Nanobody mutations at the surface of cobalt-precorrin 5A hydrolase

Target, cobalt-precorrin 5A hydrolase from Actinomycetes: MGDLVVGIGARDGVDPDTVLAAISAVVDDPTELHALATLERKATESSIAIAAAELGVPVLGFTADELSAVDVPTPSGRVAAEVGTPSVAEAAALLGAGGGDLLVRKRARNGVTVAVARNVW

Starting nanobody: QVQLQESGGGLVQAGGSLRLSCAASGRTLSTYAVGWFRQAPGKEREFVAAILPSSGVTYDADSVKGRFAISRDNAKNTVYLQMNSLKPEDTAVYYCAAIEKIRNLKNPESYDYWGQGTQVTVSS

Predicted structure:
């Protein structure tokens, strides 16, 4: 069915509509979605869980160590310093997609960062 | 340097089950993603399943989904492939492989360390 994985980094307290808006800015056709992916602690948070339920897709959660181990093609040192784990959205998208390639580099909006990878499974 | 050794292969009738083991020495597998691949005569080595180091997230090839299950036992430094409902087309040499810097898990070229392989033969 869908083959796009959206990786998500979100500040605490972001509402589900803000998450949905960030996703819609990078995915034109929601029927192409396969899953949302994020840090494991965030995977069960209400904002991301509600957004996933609205989109009809699962949320995949990954540990910080796993996200750190992903080979992200152009990780930014400046981004790493400012947001903690470098490219959480990008690393989660890639892990959810099986380590393929990013279609959309990270984009930040209103406390939500998203990235898109194509599922290689 | 991690060394991998597969075991548990053999001859089994169609519909049967086998469990393959991938035992590691030299280093622990706890920080590695581990994959299973298989190669039938005259064919390319194909992806079977993979497991992430700590989350326990697994990936399965469509051809084995619902029949095979990959698992990890860090205390034994071993990854397993449980193979159920075996079919003659599952006949192949099965390899385990490990990678620390994660990229395309389906691609054999992504993996740094490989076992020697174990033969699985499924008779009709």
């Amino acid at each position: 069915m869908g083959d796009l994985v959206v990786g998500i980094g979100a500040r605490d307290g972001v509402d589900p509509d803000t998450v949905l808006a960030a996703i819609s800015a990078v995915v034109d056709d929601p029927t192409e979605l396969h899953a949302l992916a994020t840090l494991e602690r965030k995977a069960t948070e209400s904002s991301i869980a509600i957004a996933a339920a609205e989109l009809g897709v699962p949320v995949l959660g990954f540990t910080a160590d796993e996200l750190s181990a992903v080979d992200v093609p152009t990780p930014s040192g400046r981004v790493a310093a400012e947001v903690g784990t470098p490219s959480v959205a990008e690393a989660a998208a890639l892990l959810g997609a099986g380590g393929g390639d990013l279609l959309v580099r990270k984009r930040a909006r209103n406390g939500v960062t998203v990235a898109v990878a194509r599922n290689v499974w | 340097q991690v060394q991998l050794q597969e075991s548990g292969g053999g001859l089994v009738q169609a519909g049967g089950s086998l469990r393959l083991s991938c035992a590691a020495s030299g280093r622990t597998l706890s920080t590695y993603a581990v994959g299973w691949f298989r190669q039938a005569p005259g064919k390319e080595r194909e992806f079977v399943a993979a497991i992430l180091p700590s989350s326990g997230v697994t990936y399965d090839a469509d051809s084995v989904k619902g029949r095979f299950a990959i698992s990890r036992d860090n205390a034994k430094n071993t990854v397993y492939l449980q193979m159920n409902s075996l079919k003659p087309e599952d006949t192949a040499v099965y390899y385990c492989a490990a990678i620390e810097k994660i990229r395309n898990l389906k691609n054999p070229e992504s993996y740094d360390y490989w076992g020697q392989g174990t033969q699985v033969t499924v008779s009709s």

The site on the target comprises helix residues D65, E66, A69, L95 and G96, strand residues G61 and F62, and loop residues T63, V70, D71, G98, G99, G100, V120 and W121. Numbering runs sequentially along each chain, with no antibody scheme.

All structures here are modeled, so every effect on binding is a prediction, not a measurement. Each variant mutates the best nanobody so far, called the reference, and is compared with it. Initially this is the starting design, which has no reliably placed binding pose.

Variant 1. What do L52E and S54Y do in CDR2? Prediction: The variant scores below the reference. A hydrophobic side chain becomes acidic and a small polar one becomes aromatic, but neither design docks convincingly, so contacts cannot explain the decline.

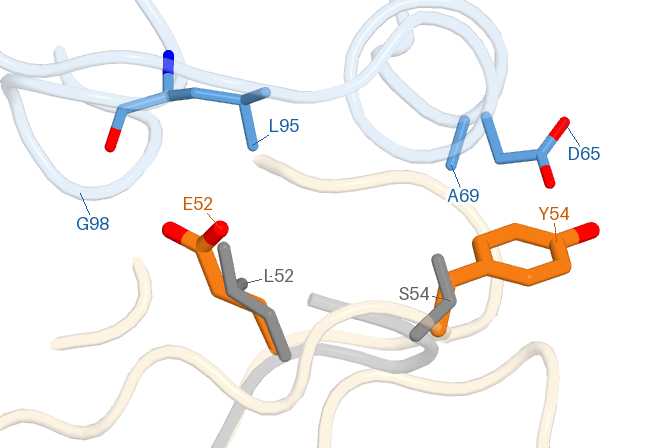
L52E and S54Y near target D65, A69, L95 and G98, with the old binder laid onto the new pose, old side chains gray, new ones orange and target residues blue. Only one of the repeated predictions is pictured each time, with dashes for its possible hydrogen bonds; a bond that most other predictions lack is treated as absent in the text.

Variant 2. How does S54G in CDR2 fare alongside L105K in CDR3? Prediction: Computed binding goes down. The pair removes a hydroxyl and adds a positive charge. The pose remains uncertain, and neither mutation can be singled out.

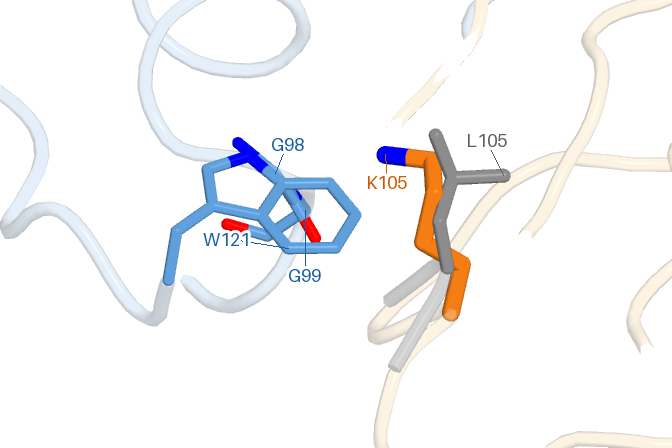
L105K with target G98, G99 and W121.

Variant 3. What happens with I102V in CDR3? Prediction: It underperforms in silico. Valine keeps the branched shape with one carbon fewer, but without a dependable pose there is no structural explanation.

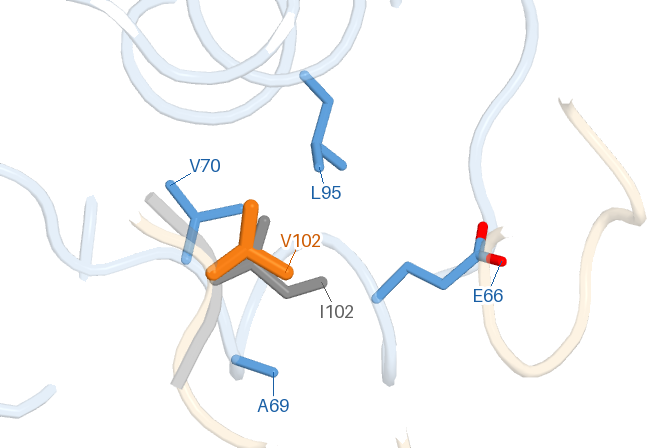
I102V with target E66, A69, V70 and L95.

Variant 4. What follows from K106V in CDR3? Prediction: Computed binding goes up sharply, and this becomes the reference. The nanobody now adopts a well-defined pose, with its V106 resting against target V120 and W121. A compact hydrophobic side chain probably suits this nonpolar patch better than a long, charged lysine, which is costly to shield from water.

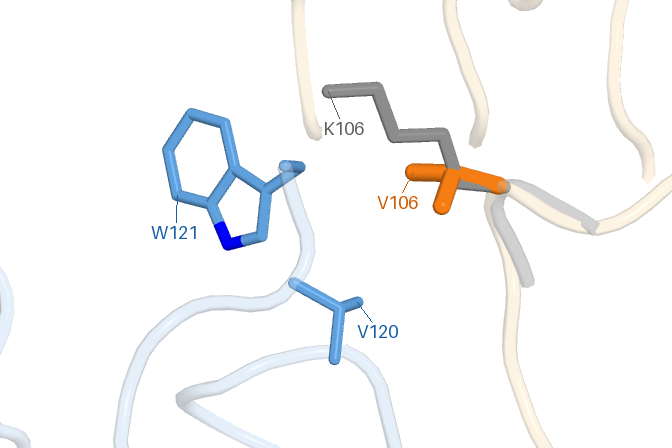
K106V with target V120 and W121.

Variant 5. What about K101I and I102V together in CDR3? Prediction: The pair outperforms the reference in silico, and both are carried forward. Binder I101 retains the lysine's contact with target D71 and adds A69. Binder V102, like the isoleucine, makes backbone hydrogen bonds with target A69 and D71 and touches L95. The added packing may explain the gain, but K101I is not tested alone, and the earlier I102V result comes from a design lacking V106.

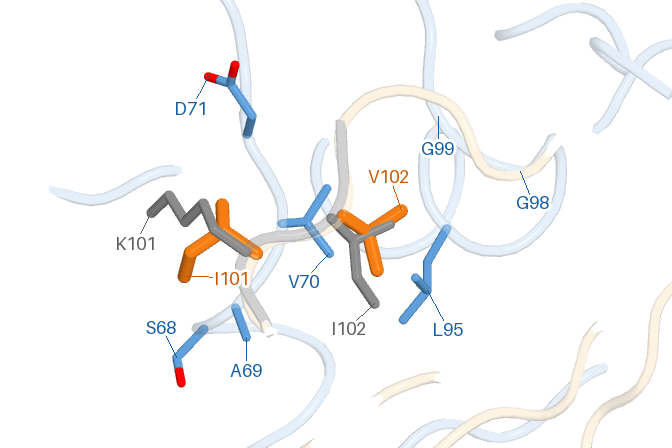
K101I and I102V with target S68, A69, V70, D71, L95, G98 and G99.

Variant 6. How does CDR3 respond to N104R? Prediction: The variant scores below the reference. The asparagine lies against target V120, whereas the arginine contacts target G100 and forms a salt bridge with target D101. That charge pair apparently does not repay the lost contact or the cost of ordering a longer side chain.

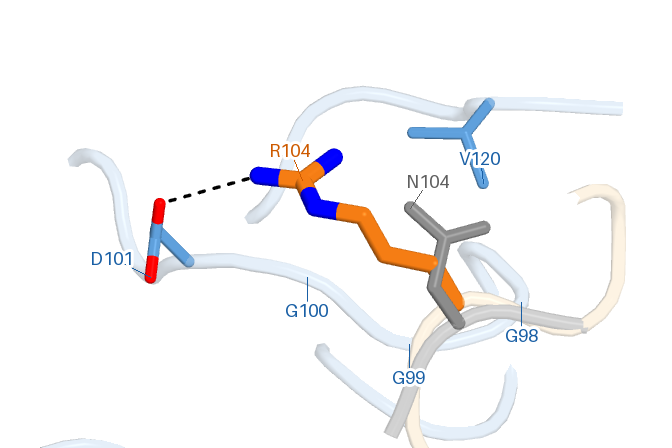
N104R with target G98, G99, G100, D101 and V120.

Variant 7. What comes of combining S55K in CDR2 with L105I in CDR3? Prediction: Computed binding goes down steeply. Binder S55 hydrogen-bonds to target E66 through both backbone and side chain, while the lysine only grazes it. Binder P53 also loses its contact with E66, and binder S54 loses hydrogen bonds to target T63 and E66. The isoleucine preserves the leucine's contacts with target G98, so CDR2 looks the likelier source of the damage.

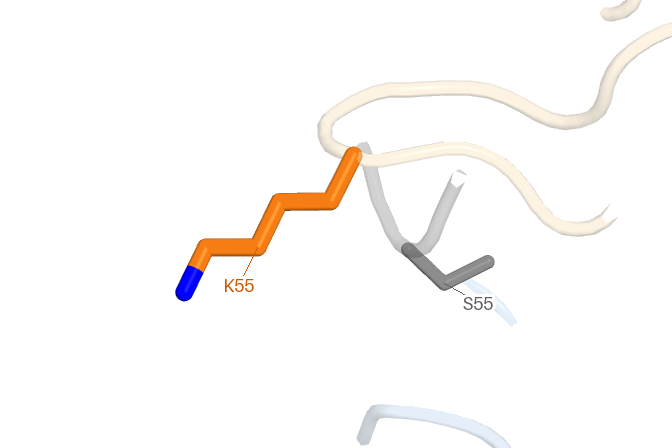
S55K, with the old binder laid onto the new pose and no target residue near enough to draw.

Variant 8. How do S54G in CDR2 and I99L in CDR3 compare with the reference? Prediction: Together they score far below it. Glycine keeps a backbone hydrogen bond to target E66 but gives up the serine's side-chain bonds to T63 and E66. Binder position 99 has no lasting target contact with either residue. Packing also disappears between binder L52 and target L95, and between binder I101 and target A69. The loops may shift, though either mutation could be responsible.

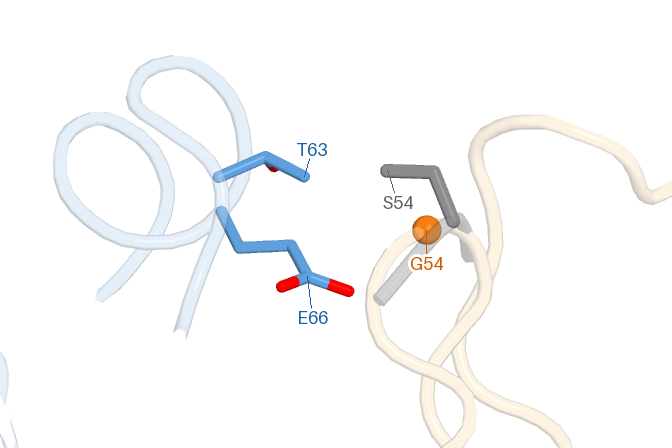
S54G with target T63 and E66.

Variant 9. What does L105P do to CDR3? Prediction: It underperforms badly in silico. Binder L105 sits against target G98, and their backbones share a hydrogen bond. With proline, the complex can no longer be placed reliably. Proline lacks an amide hydrogen and restricts the backbone, either of which could disrupt this pairing.

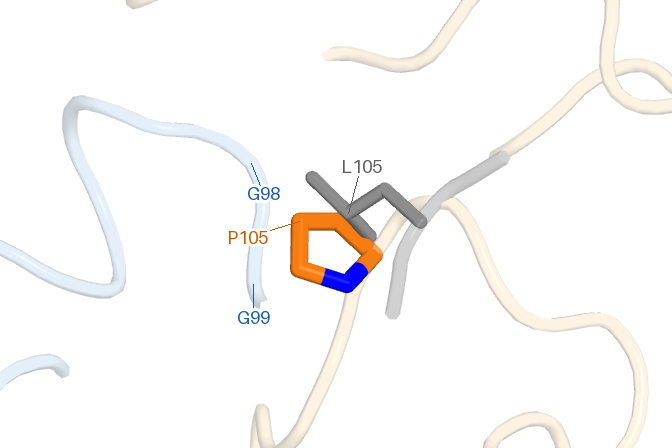
L105P with target G98 and G99.

Variant 10. What is the effect of R103L in CDR3? Prediction: Computed binding goes down. Both residues touch target D71 and form a backbone hydrogen bond with target G100, so the contacts leave the result unexplained. Losing a positive charge near acidic D71 is one possible cause.

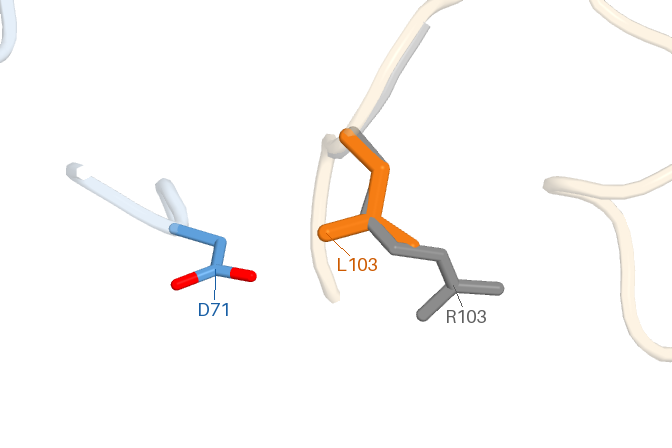
R103L with target D71.

Variant 11. Where does S55R in CDR2 leave the design? Prediction: It scores far below the reference. Both of the serine's hydrogen bonds to target E66 vanish, and the arginine hardly reaches that residue. Binder L52 loses its packing against E66, while binder S54 loses bonds to target T63 and E66. As with lysine, a long side chain seems unable to fit where serine does, despite complementing the glutamate's charge.

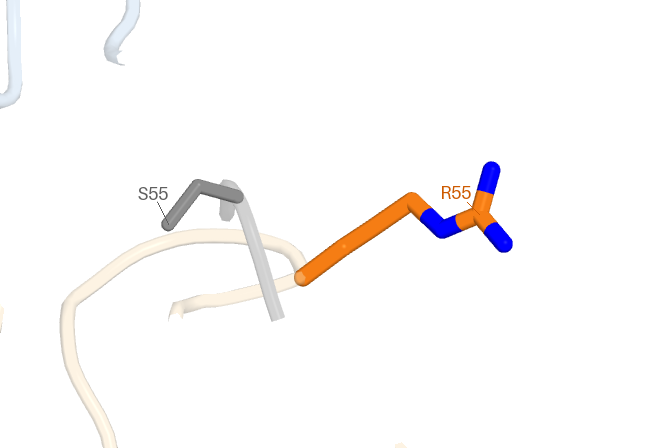
S55R, with the old binder laid onto the new pose and no target residue within drawing range.

Variant 12. What happens when CDR2 takes P53L and S54G? Prediction: The variant scores above the reference and replaces it. The leucine only brushes target E66, against which the proline packs, and the glycine retains just the backbone bond to E66. Binder T31 in CDR1 gains contact with target D65, while binder I101 loses target A69. A more flexible CDR2 may let the nanobody settle differently. S54G also appears in two losing variants, so its value may depend on the accompanying mutations.

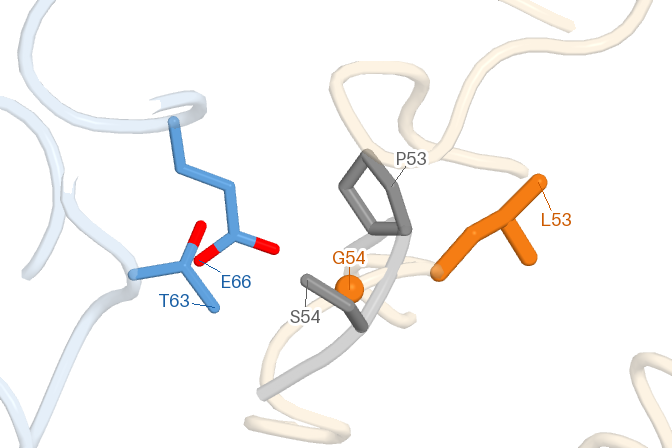
P53L and S54G with target T63 and E66.

Variant 13. How does L105Q in CDR3 perform? Prediction: Computed binding goes down markedly. Glutamine keeps the backbone bond to target G98 but loses the leucine's packing there. Binder I101 trades target D71 for E66, and binder R103 gains a backbone bond to target G99. Meanwhile binder V102 and N104 lose contact with target L95 and V120, respectively. Leucine's nonpolar bulk may help seat the whole loop.

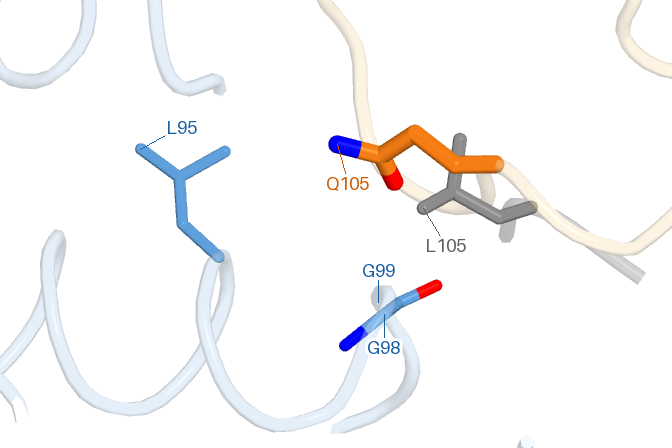
L105Q with target L95, G98 and G99.

Variant 14. What results from Y59D in CDR2 plus N104Y in CDR3? Prediction: The pair underperforms by a wide margin in silico. Binder D59 still touches target W121 but lacks the tyrosine's hydrogen bond to the target L95 backbone. Binder Y104 exchanges target V120 for contact with G100, a backbone bond with G98 and a hydrogen bond to D101. Binder A50 and L105 gain contact with target W121, while binder R103 loses its backbone bond to target G100. The new contacts apparently cannot replace the old, though the mutations' shares are unresolved.

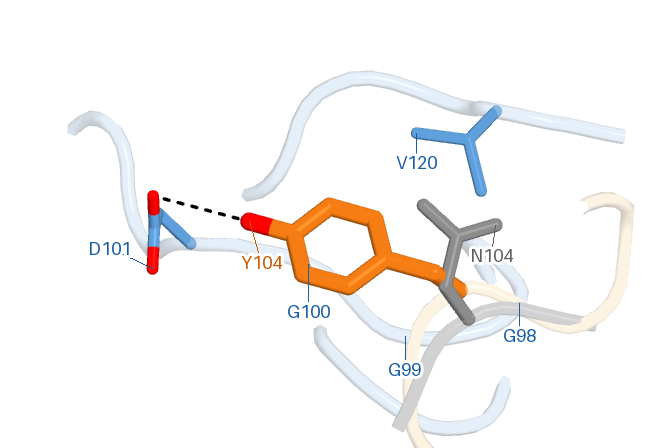
N104Y with target G98, G99, G100, D101 and V120.

Variant 15. What do V57P in CDR2 and R103P in CDR3 bring? Prediction: The variant scores far below the reference. Before mutation, binder V57 leans on target F62 and binder R103 pairs with the backbone of target G100. Afterward, no trustworthy pose emerges. Either proline could distort its loop, and the one at 103 may prevent backbone pairing.

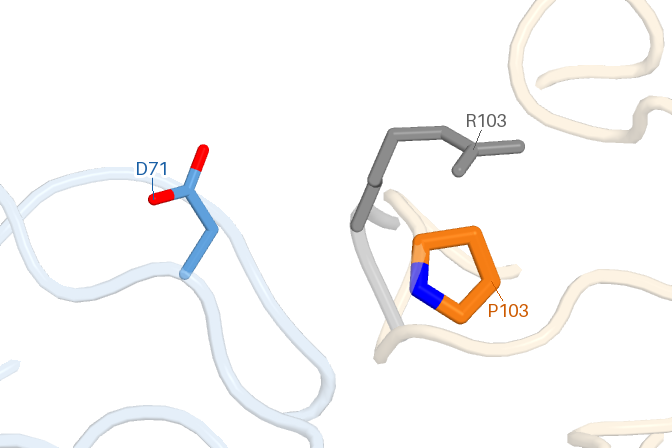
R103P with target D71.

Variant 16. What changes with Y59T in CDR2? Prediction: Computed binding goes down. Threonine maintains contact with target W121 but loses the hydrogen bond to the backbone of target L95. Aspartate loses the same bond, which suggests that it takes tyrosine's length to deliver a hydroxyl there.

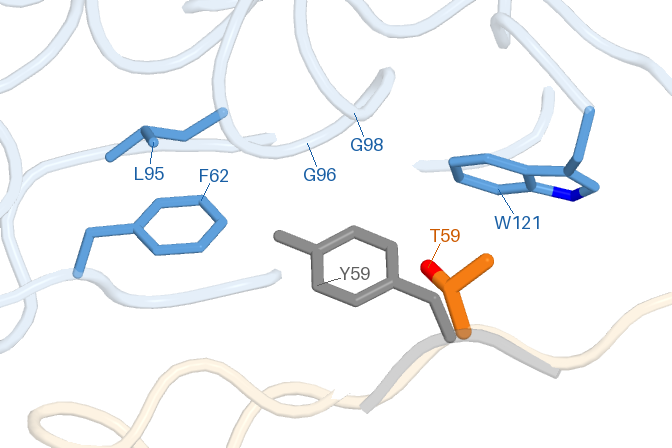
Y59T with target F62, L95, G96, G98 and W121.

The best design overall is variant 12, carrying P53L, S54G, K101I, I102V and K106V. It scores far above the starting nanobody and has a confidently predicted interface.

Final sequence: QVQLQESGGGLVQAGGSLRLSCAASGRTLSTYAVGWFRQAPGKEREFVAAILLGSGVTYDADSVKGRFAISRDNAKNTVYLQMNSLKPEDTAVYYCAAIEIVRNLVNPESYDYWGQGTQVTVSS

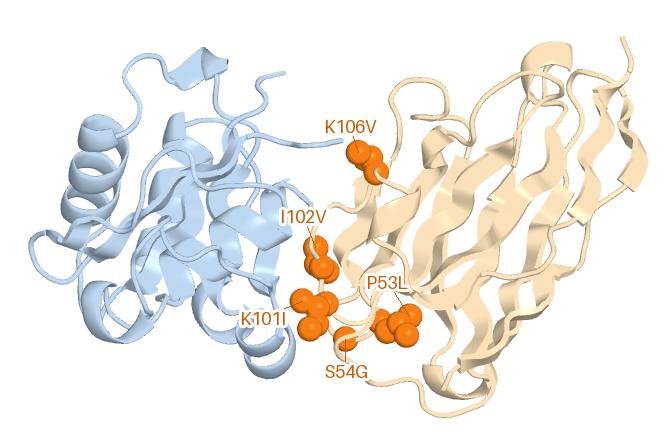
The whole final complex, with the target pale blue, the binder pale orange and side chains that differ from the start as orange spheres.

What does this target want from a binder? In CDR3, the predictions favor a compact hydrophobic residue at 106 against target V120 and W121, the clearest gain from a single mutation. They also favor leucine at 105 against target G98 and arginine at 103, with both backbones bonded to the target's glycine-rich loop, and asparagine at 104 beside target V120. Branched nonpolar residues at binder 101 and 102, favored as a pair, meet target D71 and L95.

In CDR2, the predictions favor a small hydrogen-bonding serine at 55 for target E66, and a tyrosine at 59 that reaches both target W121 and the L95 backbone. Binder L52 and V57 cover target F62. Binder L53 and G54 are supported only together, and with them T31 in CDR1 rests on target D65 and A69.

The predictions argue against long basic residues at binder 55, shorter side chains at 59, bulkier ones at 104, glutamine at 105, and proline where CDR3 pairs with the target backbone. Although the site carries several acidic residues, they favor close fit and intact hydrogen bonds over added positive charge.